Designing a nanobody against an ascorbate-specific EIIA protein

The starting design is a 125-residue nanobody that rests its three binding loops on the ascorbate-specific PTS system EIIA component from Bacillales. All structures and outcomes here are computed predictions, untested by experiment.

Target sequence: MSLEMLTEDKINVKEYVATWEEAIKVAAQPLLDQAYFNPSYVDAMIDSVYRHGPYIVIAPEIAIAHARPNGNVNKVGLSLLKLHRHIDFGEKSHYASLIFVFSAVDTHSHLDILQSLARILGDVTTVNRLMQSQNAAEIVSIIKGVEQR

Starting nanobody: DVQLVESGGGLVQPGGSLRLSCAASGFTFSLYNMGWFRQAPGKEREFIGAITFLGYNTYYADSEQGRFTISRDNSKNTLYLQMNSLRPEDTAVYYCAKTPELPVNLRSPDEYDYWGQGTLVTVSS

Predicted starting complex, target first:
Amino acid sequence: MSLEMLTEDKINVKEYVATWEEAIKVAAQPLLDQAYFNPSYVDAMIDSVYRHGPYIVIAPEIAIAHARPNGNVNKVGLSLLKLHRHIDFGEKSHYASLIFVFSAVDTHSHLDILQSLARILGDVTTVNRLMQSQNAAEIVSIIKGVEQR
Amino acid sequence: DVQLVESGGGLVQPGGSLRLSCAASGFTFSLYNMGWFRQAPGKEREFIGAITFLGYNTYYADSEQGRFTISRDNSKNTLYLQMNSLRPEDTAVYYCAKTPELPVNLRSPDEYDYWGQGTLVTVSS
């Protein structure tokens, strides 16, 4: 199962956060704490939104925060912040309550991970279940259930 | 081999409409963001708009918002550009382009790794 790396310790569930910058920081924190990347990678993700706009918001309610690695990523990682109240990314129709953080060591393709994310996030029923989740264990259970089908 | 083939260009009168298609092959279309660009004679390639791989979010150049609509059909591996209220200034070769996975800037042509050959749109009386 390609999303096995998204374990409970990589998932935060919160009511809300004040800003989209904080959303990225909170979503990234489990990976940062486990040395998946340096703090400069978190800065790079935030700087990317400032410079280029919130293209990380890939669908209503869903963002996949990432940046190009520059010697600052040690490990391929995936983490998630789930908010009960979505956060706006400063542009109309760019908002998210499911904020994923993805890190890659280099620009090498990670098609297996992307295929798994697209399958989960392309299913409205699954996305609705994730948005209704109250804790990390519930989120892991939902994802496991979909991958096993 | 990645291939992007634009079609649907031609001659159209000012005020008219045209729908361009971009047929994609050689990669898993549904995993990649796609963009439309155009290039008028003597000018640099200009961003028109982009669409995310799930097909829900679109991004447009500020000057083109409202007249042009980007869509995609992942079951047919096809990207579309609906152009309405066309003007002589819209005369250009129109290109579709593919990003690598998880790009950070959809507006820059440098973020796109594969390009179609283009289709000519001429808006003239």

Numbering runs sequentially along each chain, without an antibody scheme, and residues are the nanobody's unless marked as the target's. In CDR1, L31 leans on target Q115. CDR2 lies along a target loop, hydrogen bonding to its backbone through T52, N57 and Y59. In CDR3, L102 sits among target H66, F102 and L114, while E111 forms a salt bridge with target R68. Each mutant is made from and compared with the baseline, the best design so far.

Problem: What does F53W, in CDR2, do to the starting design?

Solution: It is expected to hurt. F53 rests against target I58 and A118, and the larger tryptophan may not fit there. The mutant cannot be placed reliably on the target, so crowding is only a guess.

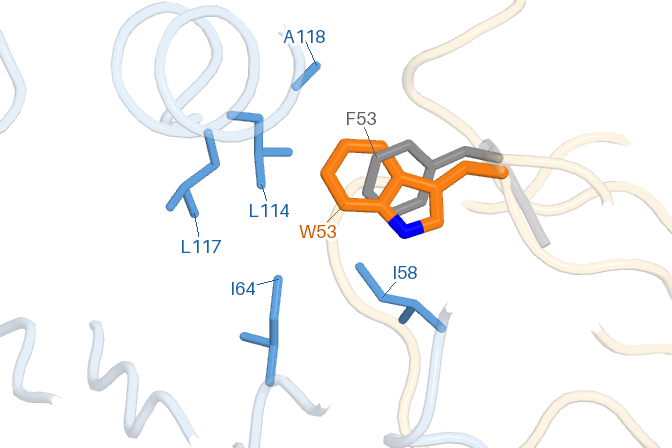
F53W beside target I58, L114 and A118, with the old side chain gray, the new one orange and target residues blue. The close-ups each come from a single predicted structure, whose polar contacts are dashed; some don't hold up in repeat predictions, and the text doesn't count them.

Problem: How does N57T/V104L/R107E, spanning CDR2 and CDR3, fare?

Solution: These swaps are expected to help, and the mutant becomes the baseline. V104 only grazes the target, whereas the longer leucine settles against target H66, A67 and R68. E107 keeps arginine's hydrogen bond to target Y55 and also lies against that residue. T57 gives up a bond to the target V57 backbone, and Y59 loses one to target H94. The added packing plausibly outweighs these losses, though no swap can be credited alone.

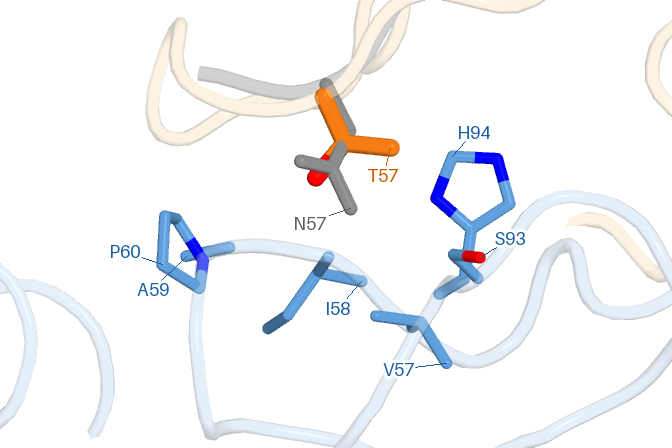
N57T near target V57, I58, A59 and H94.

Problem: What follows from L31F/N105S, in CDR1 and CDR3?

Solution: The pair is expected to hurt badly. F31 keeps leucine's contact with target Q115 and reaches target A118 and R119 along the same helix. S105 still touches target H52 but lacks asparagine's hydrogen bond to it. Either that lost bond or an awkward fit of the ring could be responsible.

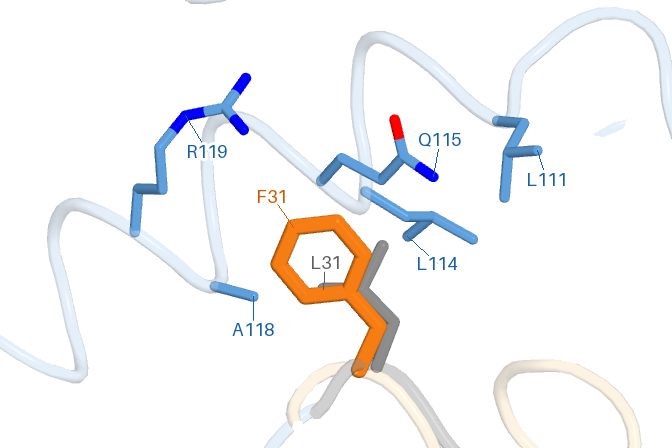
L31F with target Q115, A118 and R119.

Problem: L31W/T52A/P103I alters every binding loop. What is the effect?

Solution: It is expected to hurt a great deal, and no dependable bound structure emerges. In the baseline, L31 touches target Q115, T52 bonds to the target I58 backbone, and the backbone of P103 bonds to target H66. Tryptophan adds bulk, alanine removes a hydroxyl and isoleucine releases proline's restraint on the loop, any of which might matter.

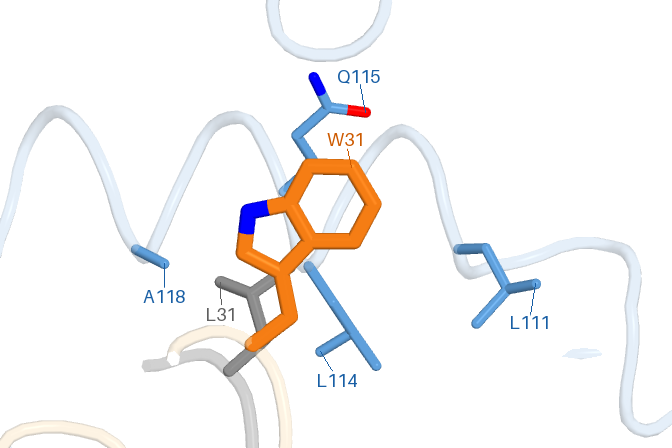
L31W with target L111, L114, Q115 and A118.

Problem: How does Y56G/E101F/L104S, in CDR2 and CDR3, compare with the baseline?

Solution: This mutant is expected to hurt severely. Glycine nearly abandons tyrosine's contacts with target A59 and P60. F101 touches target L114 but loses glutamate's hydrogen bonds to target S109 and the target H110 backbone. S104 trades leucine's packing on target H66, A67 and R68 for a bond from its backbone to target S48, probably poor compensation for so much lost contact.

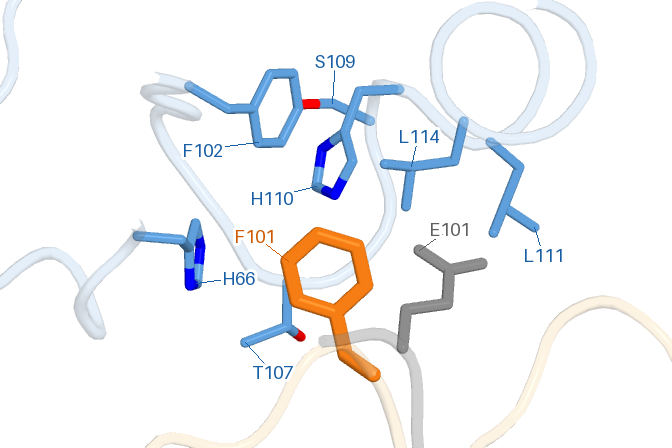
E101F among target S109, H110, L111 and L114.

Problem: What does Y56K do in CDR2?

Solution: It is expected to make little difference, so the baseline stands. Lysine keeps the contact with target A59 but not target P60, while F53 gains contact with target A118. The aromatic ring at 56 appears dispensable.

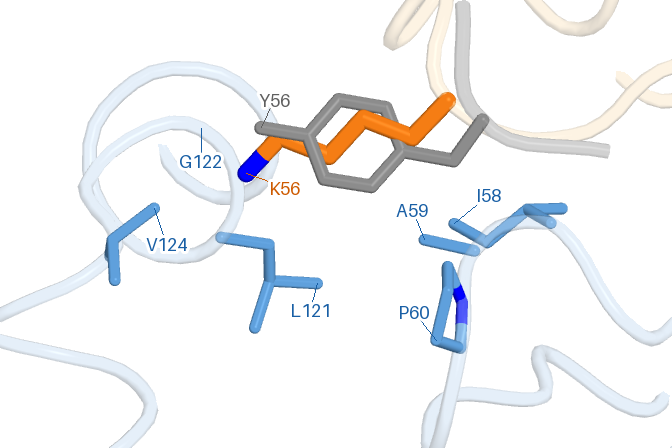
Y56K near target I58, A59 and P60.

Problem: What comes of S30G/L102F, in CDR1 and CDR3?

Solution: The pair is expected to help and is carried forward. Like leucine, the nanobody's F102 nestles against target I64, H66, F102 and L114, with its backbone bonded to target H66, but it also reaches target L117. L31 and F53 now touch target L114 too. Fuller occupation of a largely hydrophobic pocket is the likely reason. Position 30 makes no lasting contact either way, though glycine could affect the loop's shape.

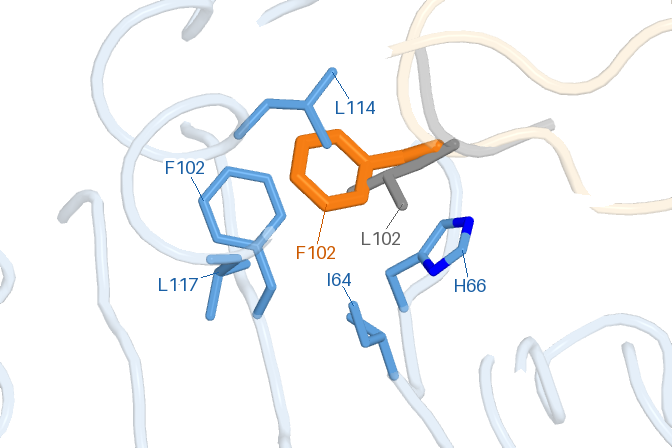
L102F among target I64, H66, F102, L114 and L117.

Problem: What does Y56K do on this baseline?

Solution: Here it is expected to help, and it joins the baseline. Y56 no longer has a stable contact, so lysine's packing against target A59 is now a gain. T57 also bonds to the target A59 backbone, and L54 meets target A118. The worth of a swap seems to depend on how the surrounding loops sit.

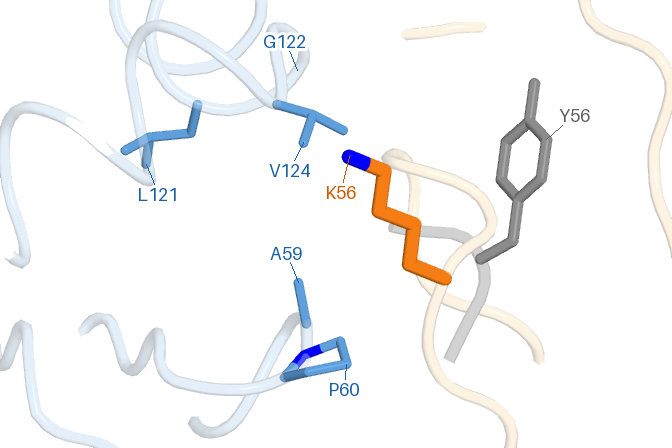
Y56K near target A59, P60 and L121.

Problem: How does Y59R/F102M/L106F, across CDR2 and CDR3, turn out?

Solution: It is expected to hurt greatly. R59 bonds to target Y55 but forfeits tyrosine's bonds to the backbone of target P54 and V57. M102 loses target I64, L114 and L117, along with the bond to target H66. F106 touches target Y55 as leucine does. The losses at 59 and 102 are the likeliest causes.

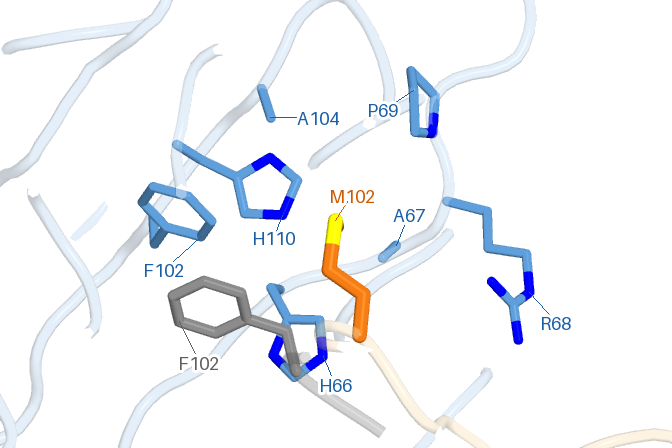
Nanobody F102M near target H66, A67 and F102.

Problem: What is the effect of F102W/L106I, both in CDR3?

Solution: Together they are expected to hurt badly. W102 stays in the pocket but loses target L117 and the bond to target H66, while E101 loses its bond to the target H110 backbone. I106 still meets target Y55. Tryptophan may be too large to seat without shifting the loop, although isoleucine could share the blame.

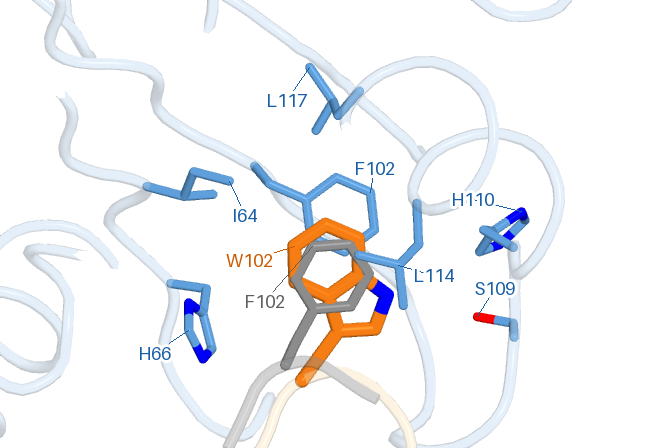
Nanobody F102W among target I64, H66, F102 and L117.

Problem: What happens with E101Q, in CDR3?

Solution: The swap is expected to hurt. Glutamine keeps the hydrogen bonds to target S109 and H110 and all of glutamate's packing, so the contacts do not explain it. The negative charge may matter, perhaps because it sits near the start of a target helix, where acidic groups are often favored.

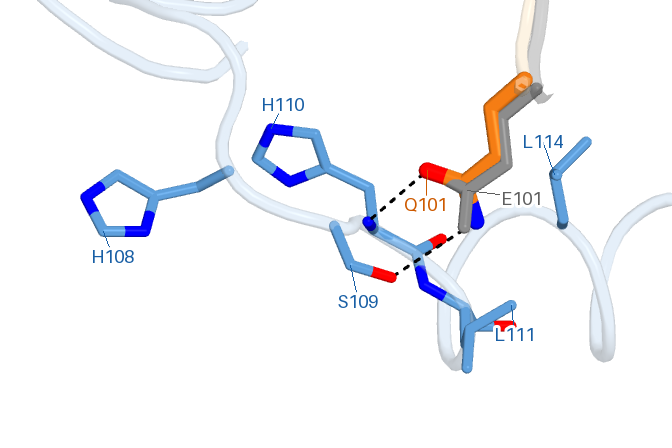
E101Q beside target S109, H110 and L111.

Problem: T57N restores an original CDR2 residue. How does it fare?

Solution: It is expected neither to help nor to hurt appreciably, and T57 stays. Threonine's bond to the target A59 backbone gives way to one with the target V57 backbone, plus packing on target I58 and A59. Either small polar residue seems to serve.

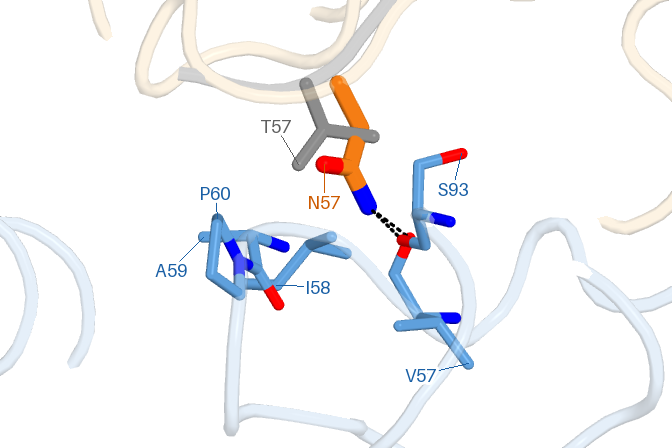
T57N along target V57, I58 and A59.

Problem: What does K56Q/F102L/L104I, in CDR2 and CDR3, do?

Solution: The combination is expected to hurt severely. L102 falls short of target L117, and L31 and F53 let go of target L114. I104 touches target H52 in place of target R68, while Q56 keeps target A59 and adds target P60. Looser packing around CDR3 is a reasonable inference, though the swaps are not separated.

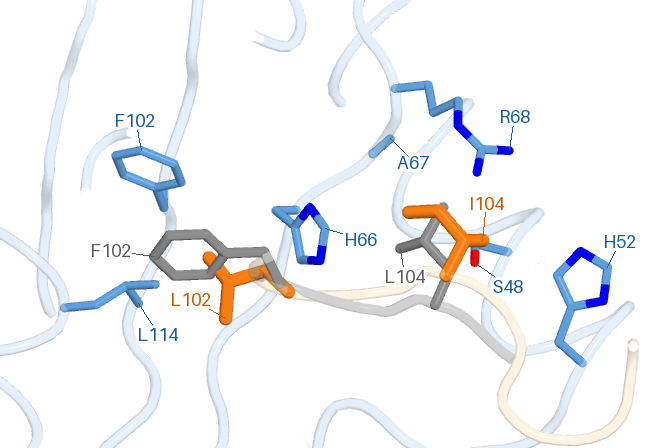
Nanobody F102L/L104I with target H52, H66, R68 and L114.

Problem: How does Y32T, in CDR1, affect the design?

Solution: It is expected to hurt a great deal. Y32 merely brushes target L111 and threonine makes no stable contact, which hardly explains so large an effect. The ring may instead support the nanobody's own loops.

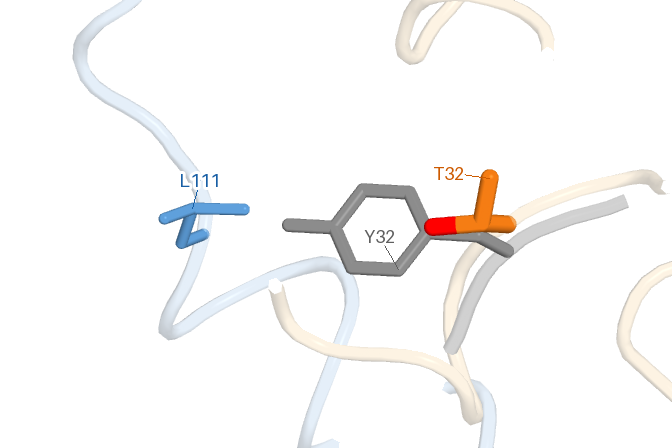
Y32T near target L111.

Problem: What results from T52A/Y59F/L106V, in CDR2 and CDR3?

Solution: These swaps are expected to hurt. A52 still touches target I58, F59 target Y55 and H94, and V106 target Y55. Without the hydroxyls at 52 and 59, however, the bonds to the backbone of target I58, P54 and V57 vanish. This suggests that the target loop needs polar partners as well as packing.

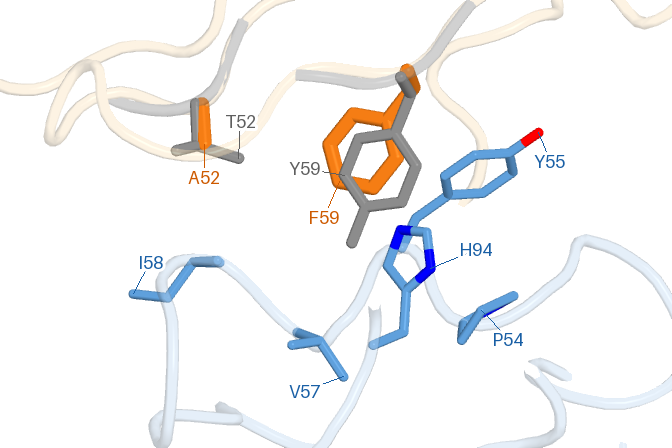
T52A/Y59F with target P54, Y55, V57 and I58.

Problem: What does P103S do in CDR3?

Solution: Serine is expected to hurt. The backbone bond to target H66 fades to a glancing contact, and E111 loses its salt bridge with target R68. Proline's rigidity probably holds the loop in position for both.

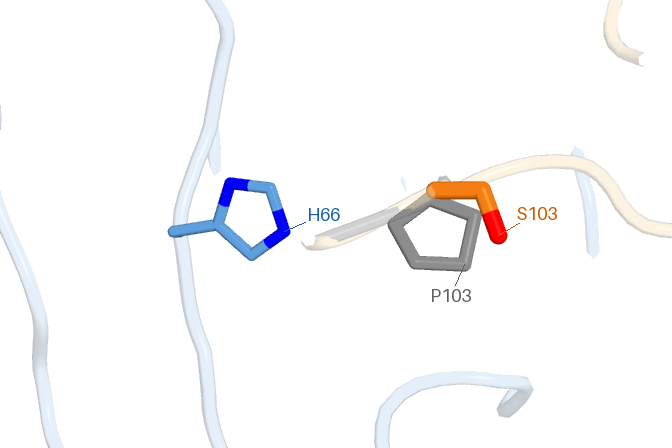
P103S beside target H66.

Problem: How does Y59V/E111L, in CDR2 and CDR3, fare?

Solution: This pair is expected to hurt greatly. Of tyrosine's contacts, V59 retains only target Y55, and uncharged L111 cannot make the salt bridge to target R68. E101 also loses its bonds to target S109 and H110, suggesting that the disturbance spreads across the interface.

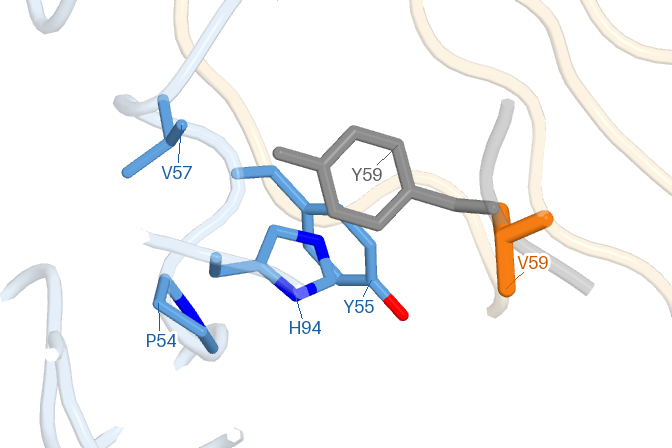
Y59V with target P54, Y55, V57 and H94.

The best design overall carries S30G/Y56K/N57T/L102F/V104L/R107E. Together these swaps are expected to help greatly relative to the start, and the interface is predicted with confidence.

Final nanobody: DVQLVESGGGLVQPGGSLRLSCAASGFTFGLYNMGWFRQAPGKEREFIGAITFLGKTTYYADSEQGRFTISRDNSKNTLYLQMNSLRPEDTAVYYCAKTPEFPLNLESPDEYDYWGQGTLVTVSS

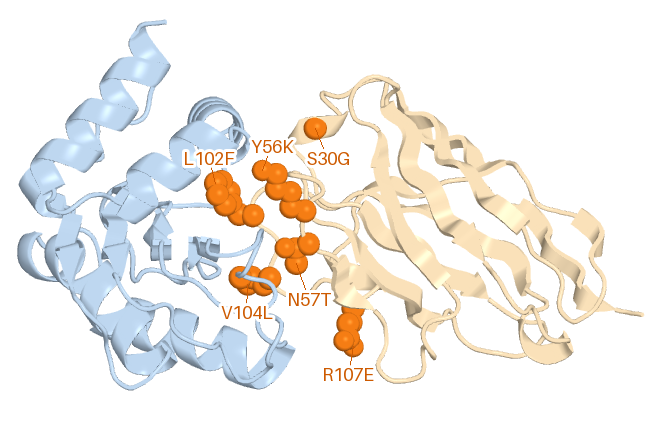
The final complex, with the target pale blue, the nanobody pale orange and side chains that differ from the start as orange spheres.

The predictions favor a binder whose CDR3 fits closely around target H66. That means phenylalanine at 102 reaching target L117, proline at 103, and leucine at 104 against target A67 and R68. Around this core they favor glutamate at 101 by target S109 and H110. The best design also has E111 paired with target R68, N105 bonded to target H52, and L106 and E107 on target Y55, though these positions are varied only in combination.

In CDR2, the predictions favor hydroxyl-bearing T52 and Y59 as partners for the target's exposed loop backbone. Position 57 accepts threonine or asparagine, and lysine at 56 is preferred once S30G/L102F is present. They disfavor tryptophan at 53, threonine in place of Y32 despite its slight contact, and mutants that put aromatic rings at 31, replace phenylalanine at 102, or strip the charge from 101.